# Substitutions in an antibody Fv against a Bacteroides DUF4248 protein

The surface this antibody covers on its target, a DUF4248 domain-containing protein from Bacteroides, is built from helices and neighboring loops. It mixes aromatic and aliphatic side chains with acidic and basic ones, and it includes a stretch of exposed backbone near the C-terminus. All structures and binding outcomes described here come from computational prediction rather than measurement.

Target sequence: MREEEMTEHPFELRSYGKRELAAKYNPRISADSAVKMLNRWIKMKPGLSEALEKTGLNPRAKCYTPAQVRLIVEALGAP

Starting Fv: VH: EVQLVESGGGLVQPGGSLRLSCAASGFTISYSAIHWVRQAPGKGLEWVASIYPDSGNTYYADSVKGRFTISADTSKNTAYLQMNSLRAEDTAVYYCARRRSPALDYWGQGTLVTVSS VL: DIQMTQSPSSLSASVGDRVTITCRASQRVDLDDFLAWYQQKPGKAPKLLIYSLSILQSGVPSRFSGSRSGTDFTLTISSLQPEDFATYYCQQDLSGNGFTFGQGTKVEIK

The predicted pose of the binder on its target:
């Protein structure tokens, strides 16, 4: 009866698949739609696209590096 | 479970200084943006400053630039707002708040700063 | 920078009334995912009600809803309850690293 209740899942600063991270932000829609929404949010946040480009973001990459994930969550908040 | 507790408010004369603390529990501030938002008596909410403790990046409203400094000590899970050169218009309740999934989902109780002769 | 103008500044209403509060953005920008509403009672900190235009924060009653028509963002309380007499703020989070709040709407008992 001691309330050992659910704690928040801690956000881990690590590499994420683009679909994996997008699904954390929008878990109730398809992964394809979630990726499109995350890409739109990145484009809309002032300076975020430019900051990601400076890290060497490859448009064809399937993952974000930890440095790229840091930039995203700083701009958008953790999912 | 998640809590933010502000402290350090009080009465101070114009030109004086105060340091506010925002102690966090139930989460680590390392990867969470911490924001200070103030509210003058009978007025609305005004963003003041933000810190992103992992990167160390800080941001300030134009009204406080050069006078206020936000900082964090991740080993104490605490953010701080150093307020210098205080003016009467800085009189407000100062809240700290956590940003998560583009909203301020948890707020502290606030600490009152009164700048008066 | 994007300014949010709330209307009305205050309103009086009775328990059971449908209440509508509007925030208008100063620029035509798709703020939907970055638009939030907060409730604040006297002497208390603001409390998050709605984020991303229309998503209710955990524990918020279903009588609260959010929507958009053009540049007007709307908080609706379908049937006002005694605990809903408070001041409401909209907030946008698309302006870089800061937040812009509306000036607030006070909902008072008639």
């Amino acid at each position: 009866m001691r309330e050992e209740e659910m704690t928040e899942h801690p956000f881990e600063l690590r590499s994420y698949g683009k679909r994996e991270l997008a699904a954390k932000y929008n878990p109730r829609i398809s992964a394809d739609s979630a990726v499109k929404m995350l890409n739109r949010w990145i484009k809309m946040k002032p300076g975020l696209s430019e900051a990601l480009e400076k890290t060497g973001l490859n448009p064809r990459a399937k993952c974000y590096t930890p440095a790229q994930v840091r930039l995203i969550v700083e701009a958008l908040g953790a999912p | 479970e998640v809590q933010l507790v502000e402290s350090g408010g009080g009465l101070v004369q114009p030109g004086g200084s105060l340091r506010l603390s925002c102690a966090a529990s139930g989460f680590t501030i390392s990867y969470s943006a911490i924001h200070w938002v103030r509210q003058a008596p009978g007025k609305g909410l005004e963003w003041v400053a933000s810190i992103y403790p992992d990167s160390g990046n800080t941001y300030y409203a134009d009204s406080v630039k050069g006078r206020f400094t936000i900082s964090a000590d991740t080993s104490k899970n605490t953010a701080y707002l150093q307020m210098n050169s205080l003016r009467a218009e800085d009189t407000a309740v100062y809240y700290c708040a956590r940003r998560r999934s583009p909203a301020l989902d948890y707020w502290g109780q606030g600490t009152l700063v009164t700048v008066s002769s | 920078d994007i300014q949010m103008t709330q209307s009305p500044s205050s309103l009086s209403a009775s328990v059971g009334d449908r209440v509508t509060i509007t925030c208008r953005a100063s620029q035509r920008v798709d703020l939907d995912d970055f638009l939030a509403w907060y409730q604040q009672k006297p002497g208390k900190a603001p409390k998050l009600l709605i984020y991303s235009l229309s998503i209710l924060q955990s524990g918020v009653p279903s009588r609260f809803s959010g929507s958009r028509s053009g540049t007007d963002f709307t908080l609706t309380i379908s049937s006002l309850q005694p605990e809903d007499f408070a001041t409401y703020y909209c907030q946008q989070d698309l302006s870089g690293n800061g937040f812009t709040f509306g000036q607030g709407t006070k909902v008072e008992i008639k």

Numbering is sequential along each chain and follows no antibody convention. Binder residues carry the prefix VH or VL, and residues without a prefix belong to the target.

In the starting complex, VH Y31 rests on F11 and L13, while CDR-H2 meets R70 and E74. In CDR-H3, VH R98 and VH R100 form salt bridges with E8, and the light chain covers R40, W41, M44 and K45. Each trial is compared with the reference, meaning the best design so far, which at first is this starting Fv.

## Trial 1: VL D32G

VL D32, in CDR-L1, has no consistent contact with the target, and glycine removes its side chain. The variant ranks about level with the reference and is set aside. The glycine only grazes M44, while packing against that methionine passes from VL L94 to VL D33. The aspartate appears dispensable.

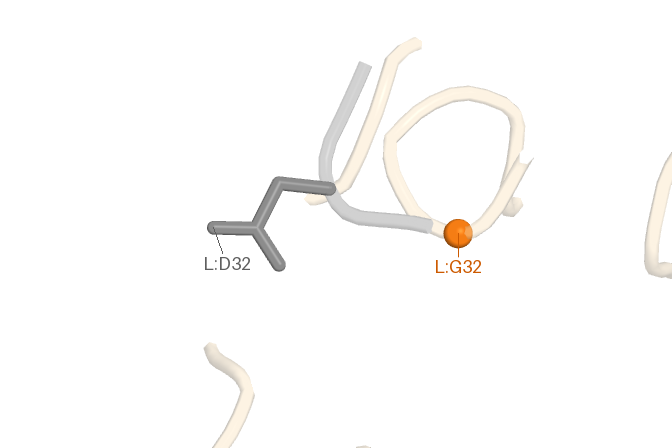
VL D32G, with the old binder laid onto the new pose and no target residue near enough to draw; close-ups show old side chains in gray, new ones in orange and target residues in blue. Here and below, any dashes link polar atoms that lie close in one sampled model; a bond that most other predictions lack is treated as absent in the text.

## Trial 2: VL D93Q

In CDR-L3, VL D93 holds K45 through a salt bridge and a backbone hydrogen bond. Substituting neutral glutamine leaves predicted binding essentially unchanged, so the reference stays. The backbone bond survives, but the salt bridge goes, as does the packing of VL F34 against K45. A new hydrogen bond from VH S101 to the L76 backbone may offset these losses.

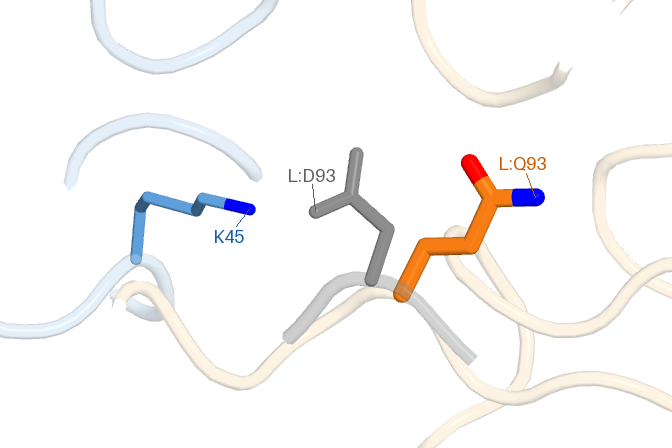
VL D93Q beside target K45.

## Trial 3: VH S101L

Leucine replaces VH S101, a CDR-H3 residue whose backbone hydrogen-bonds to that of A78. The design ranks about the same and is not kept. Leucine packs against Y25, W41 and L76, and its backbone pairs with L76 instead of A78. The added nonpolar contact brings no evident gain, perhaps because the loop gives up one way of gripping for another.

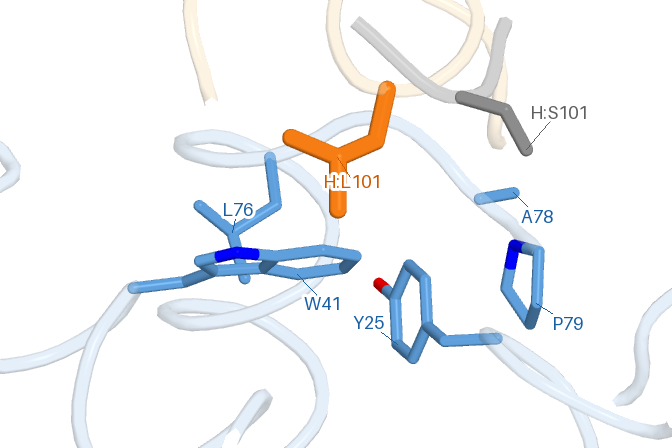
VH S101L with target Y25, W41, L76, A78 and P79.

## Trial 4: VL D30H

VL D30 sits in CDR-L1, just brushing R40 and M44. Histidine here is predicted neither to stabilize nor to destabilize the complex appreciably, and the reference stands. The new ring keeps only a faint contact with M44. This position is probably too peripheral for the lost charge to matter.

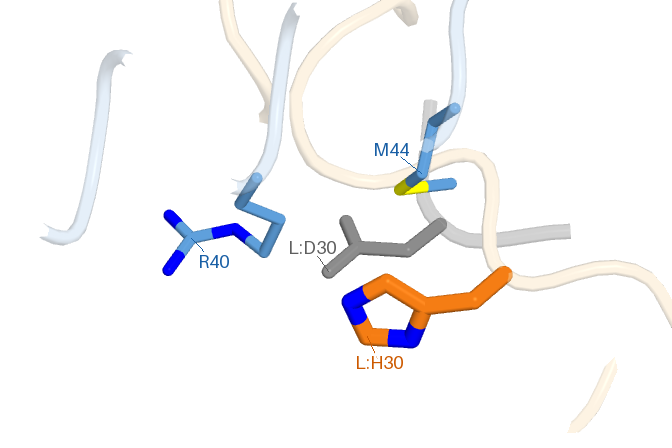
VL D30H near target R40 and M44.

## Trial 5: VL G96P

This substitution puts proline in place of VL G96, a CDR-L3 residue in glancing contact with P46. The ranking hardly moves, and glycine stays. Proline meets P46 just as lightly, which suggests that the loop tolerates a more restricted backbone without profiting from it.

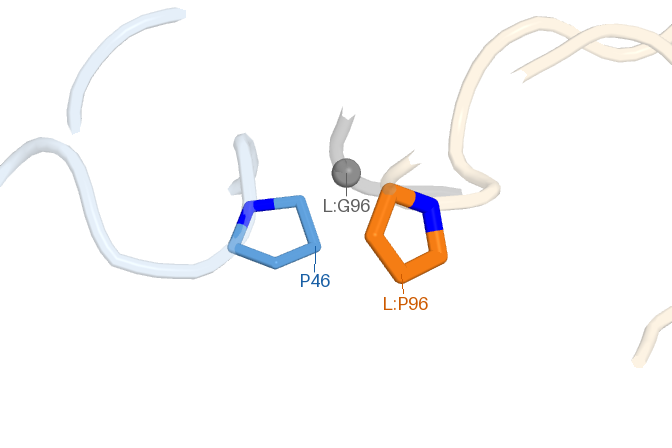
VL G96P next to target P46.

## Trial 6: VL D93N

Asparagine keeps the shape of VL D93 while removing the charge that pairs with K45. Predicted binding is much as before, and the substitution is dropped. As with glutamine, the backbone bond to K45 persists, the salt bridge disappears and VH S101 gains a bond to the L76 backbone. Together, the two amides suggest that this salt bridge is not essential.

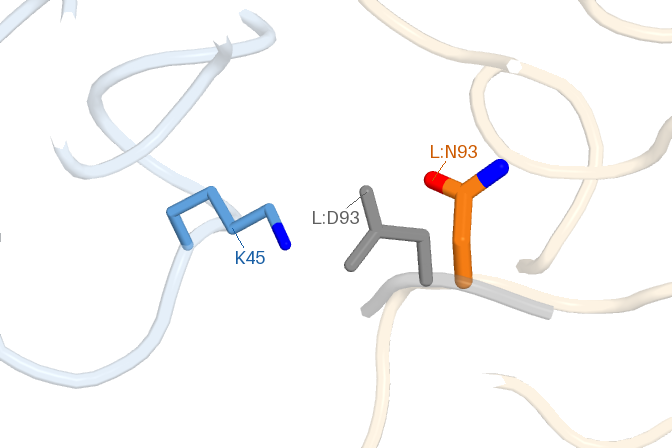
VL D93N beside target K45.

## Trial 7: VH P102L

VH P102, in CDR-H3, makes only marginal contact with L76. With leucine in its place, the design ranks far better and becomes the reference.

Leucine packs against W41 and L76, and its backbone forms a hydrogen bond with the backbone of L76. Proline lacks an amide hydrogen and constrains the chain, so replacing it plausibly allows backbone pairing while also covering a hydrophobic patch. One substitution brings both changes, so their shares cannot be separated.

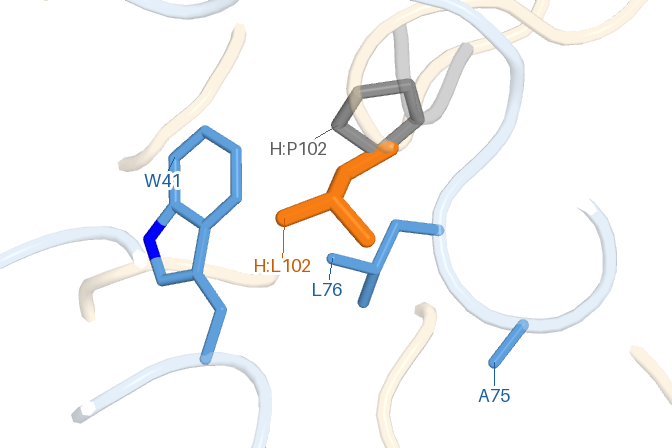
VH P102L with target W41, A75 and L76.

## Trial 8: VH S101R

VH S101, still paired with the A78 backbone, now becomes arginine. The substitution is predicted to boost binding and is carried forward alongside VH P102L.

Arginine preserves the A78 bond, packs against P27 and P79, and hydrogen-bonds to the K24 backbone. Its long stem and polar tip probably let it add contacts without surrendering the existing one. Leucine at this position lost the A78 bond, although it was tested before VH P102L, so the comparison is imperfect.

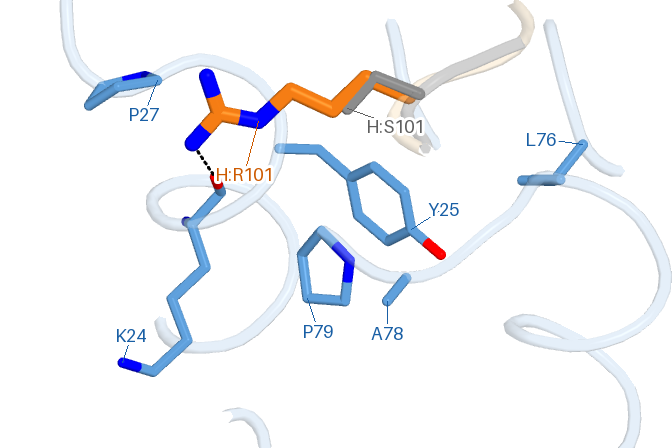
VH S101R among target K24, Y25, P27, L76, A78 and P79.

## Trial 9: VH Y52F

In the reference, VH Y52 of CDR-H2 lies against V73 and E74, and phenylalanine removes only its hydroxyl. The variant ranks higher and takes over as the reference.

The ring keeps both contacts, while elsewhere VH R100 gains packing against E8. The hydroxyl may have been partly buried without a good partner, but the local contacts do not explain the gain.

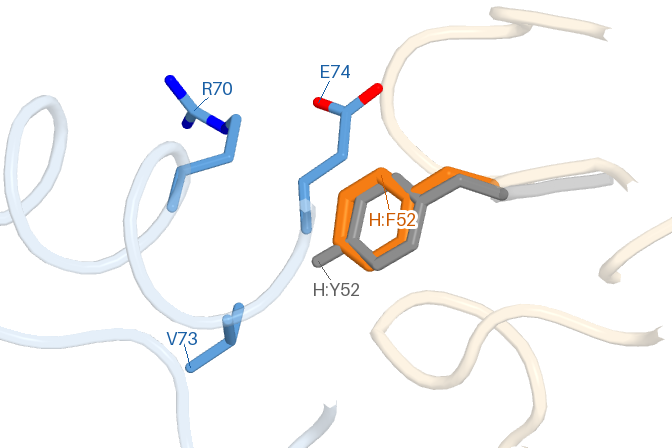
VH Y52F with target R70, V73 and E74.

## Trial 10: VL S52L

VL S52, in CDR-L2, both touches W41 and hydrogen-bonds to it. Changing it to leucine is predicted to destabilize the complex greatly, so serine is retained.

Leucine still contacts W41, but its side chain cannot hydrogen-bond. VL D33 picks up a bond to W41 while losing its packing against R40, and VH R101 lets go of K24 and P27. A small polar residue seems to suit this spot, where extra bulk may disturb the nearby CDR-H3.

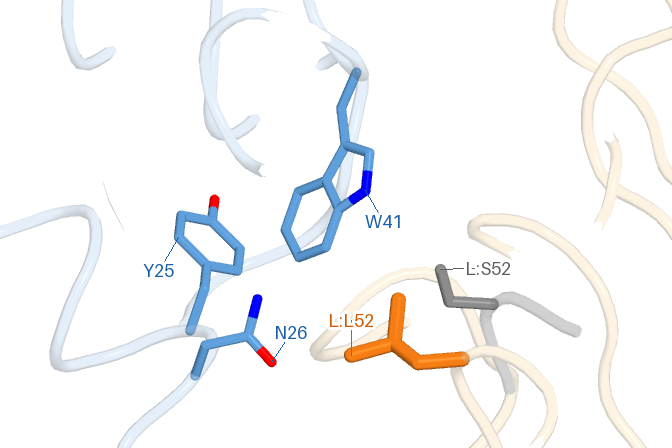
VL S52L near target Y25, N26 and W41.

## Trial 11: VH L102W

Tryptophan replaces VH L102, which packs against W41 and L76 and pairs with the L76 backbone. The result ranks far lower, and leucine stays.

The backbone bond and W41 contact remain, but packing against L76 is lost. VH R101 again releases K24 and P27, and VH R99 leaves G77. New polar contacts, including a salt bridge from VL D30 to R40, do not compensate. The indole is probably too large for the space that leucine fills.

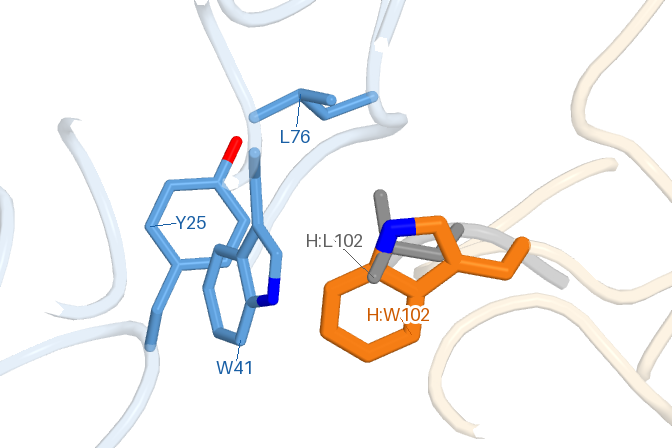
VH L102W with target Y25, W41 and L76.

## Trial 12: VH R99K

VH R99 of CDR-H3 hydrogen-bonds to the A75 backbone and lies against L76 and G77, close to the like charge of K45. Lysine here ranks on a par with the reference and is not adopted. It reproduces all these interactions, including the approach to K45, so either long, basic side chain appears to serve.

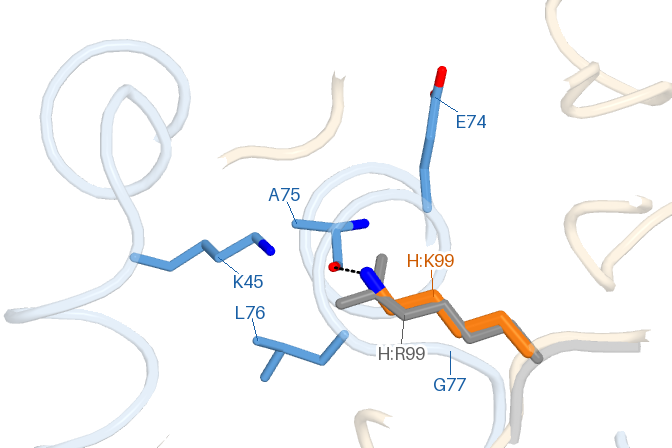
VH R99K among target K45, E74, A75, L76 and G77.

## Trial 13: VL S95F

Phenylalanine takes the place of VL S95, which skims P46 from CDR-L3. Little changes in predicted binding, and the reference is kept. The ring finds no lasting partner on the target, and VH R99 loses its packing against G77. The added hydrophobic surface presumably has nothing within reach to cover.

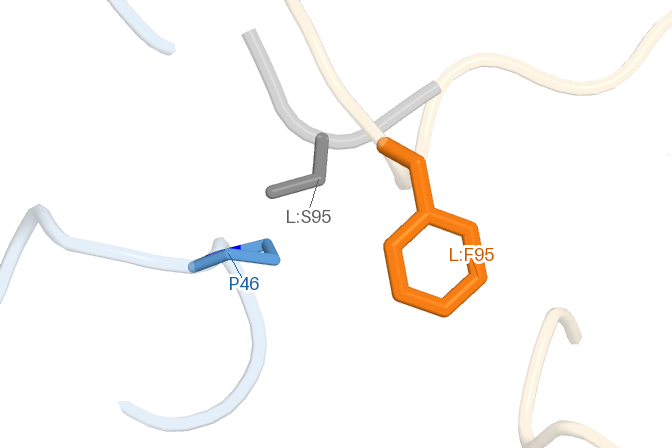
VL S95F and target P46.

## Trial 14: VH S32N

VH S32, in CDR-H1, lightly contacts A78 and is changed to asparagine. The complex is predicted to be about as stable as before, so serine remains. Asparagine is just as loosely engaged with A78, and its amide apparently finds no useful hydrogen bond across the interface.

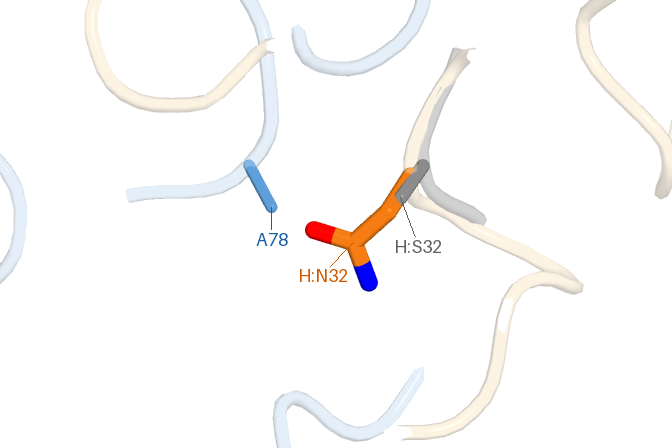
VH S32N near target A78.

## Trial 15: VL S58A

Alanine removes the hydroxyl of VL S58, a CDR-L2 residue with no persistent target contact. The two designs rank alike, leaving the reference in place. Alanine only brushes the target's R28, which is likely too slight an encounter to matter.

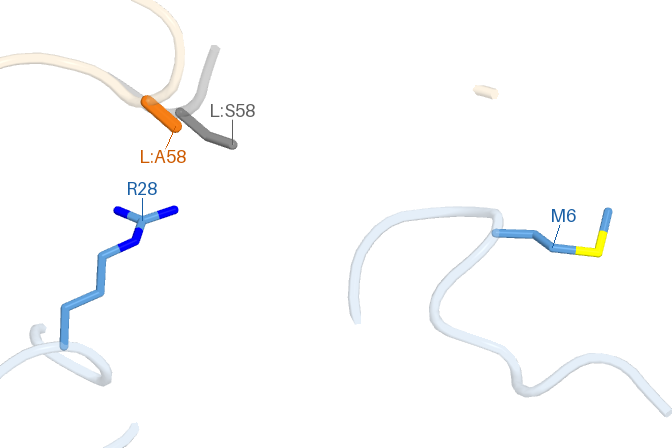
VL S58A with target M6 and R28.

## Trial 16: VH R98A

At the base of CDR-H3, VH R98 forms a salt bridge with E8. Shortening it to alanine is predicted to diminish binding sharply, and arginine is retained.

Alanine makes no stable target contact, and the binder shifts its pose. VH S55 and VH N57 lose their hydrogen bonds to E74, and VH F52 leaves V73. Meanwhile, VH Y31 and VH D54 settle against R70, with VH D54 also gaining a backbone hydrogen bond to E74. These scattered changes suggest that the arginine helps orient the binder, through its salt bridge, by supporting the loop, or both.

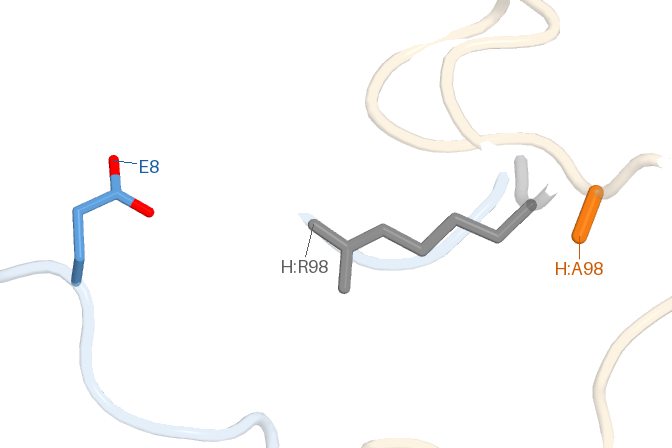
VH R98A and target E8.

## Trial 17: VH R99E

Glutamate reverses the charge of VH R99, which sits near K45 while bonding to the A75 backbone and packing against L76 and G77. This design ranks far worse than the reference and is discarded.

Glutamate keeps only the G77 contact and forms no salt bridge with K45. Its neighbors rearrange: VH R100 trades packing against E8 and P79 for A78, and VH R101 gains Y25 but loses its K24 bond. Arginine and lysine can donate a hydrogen bond to a backbone carbonyl, whereas a carboxylate cannot. That bond and the accompanying packing probably outweigh any repulsion from K45.

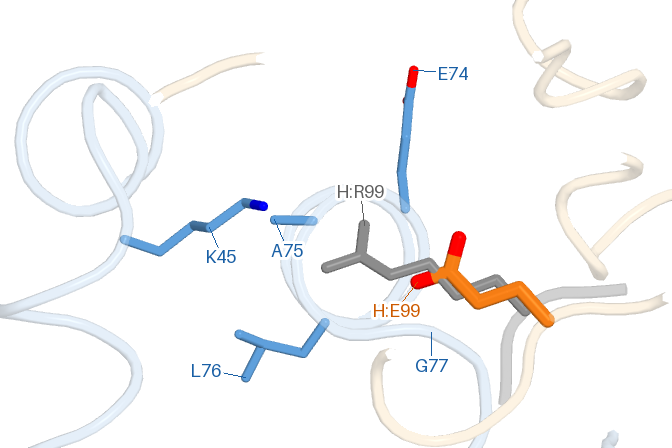
VH R99E among target K45, E74, A75, L76 and G77.

## The resulting design

The best design overall carries VH Y52F/S101R/P102L. It ranks far higher than the starting Fv, and its interface is predicted with confidence.

Final Fv: VH: EVQLVESGGGLVQPGGSLRLSCAASGFTISYSAIHWVRQAPGKGLEWVASIFPDSGNTYYADSVKGRFTISADTSKNTAYLQMNSLRAEDTAVYYCARRRRLALDYWGQGTLVTVSS VL: DIQMTQSPSSLSASVGDRVTITCRASQRVDLDDFLAWYQQKPGKAPKLLIYSLSILQSGVPSRFSGSRSGTDFTLTISSLQPEDFATYYCQQDLSGNGFTFGQGTKVEIK

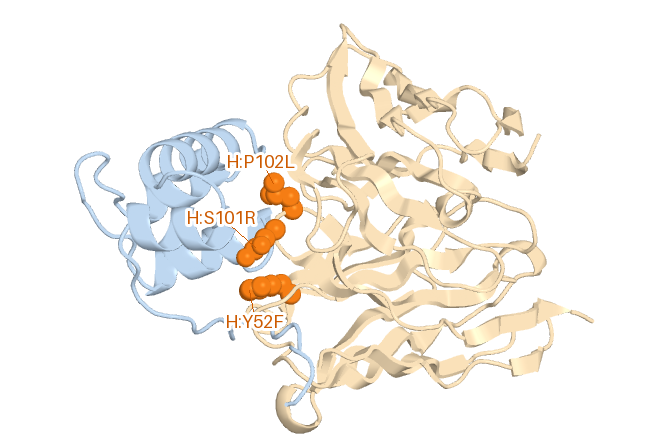
The whole final complex, with the target in pale blue, the binder in pale orange and the side chains of VH Y52F/S101R/P102L as orange spheres.

## What this target wants from a binder

The predictions favor a CDR-H3 that follows the target's C-terminal backbone, hydrogen-bonding to A75, L76, A78 and P79. Within that loop, they prefer a medium-sized aliphatic residue, VH L102, against W41 and L76, and a long hydrogen-bond donor, VH R101, reaching K24. Either arginine or lysine suits VH position 99. VH R98 and VH R100 pair with E8, although only the former is tested by substitution.

Around this core, the models favor phenylalanine over tyrosine at VH position 52, and the small, polar VL S52 beside W41. VH Y31 and VL F34 supply aromatic packing, while VH D54, VH S55, VH N57 and VL D33 supply polar contacts, all of untested importance.

The changes to avoid, by these predictions, are excess bulk near W41, removal of the VH R98 side chain and an acid at VH position 99. Substitutions at the loosely contacting rim make little predicted difference, as does replacing VL D93 with an amide.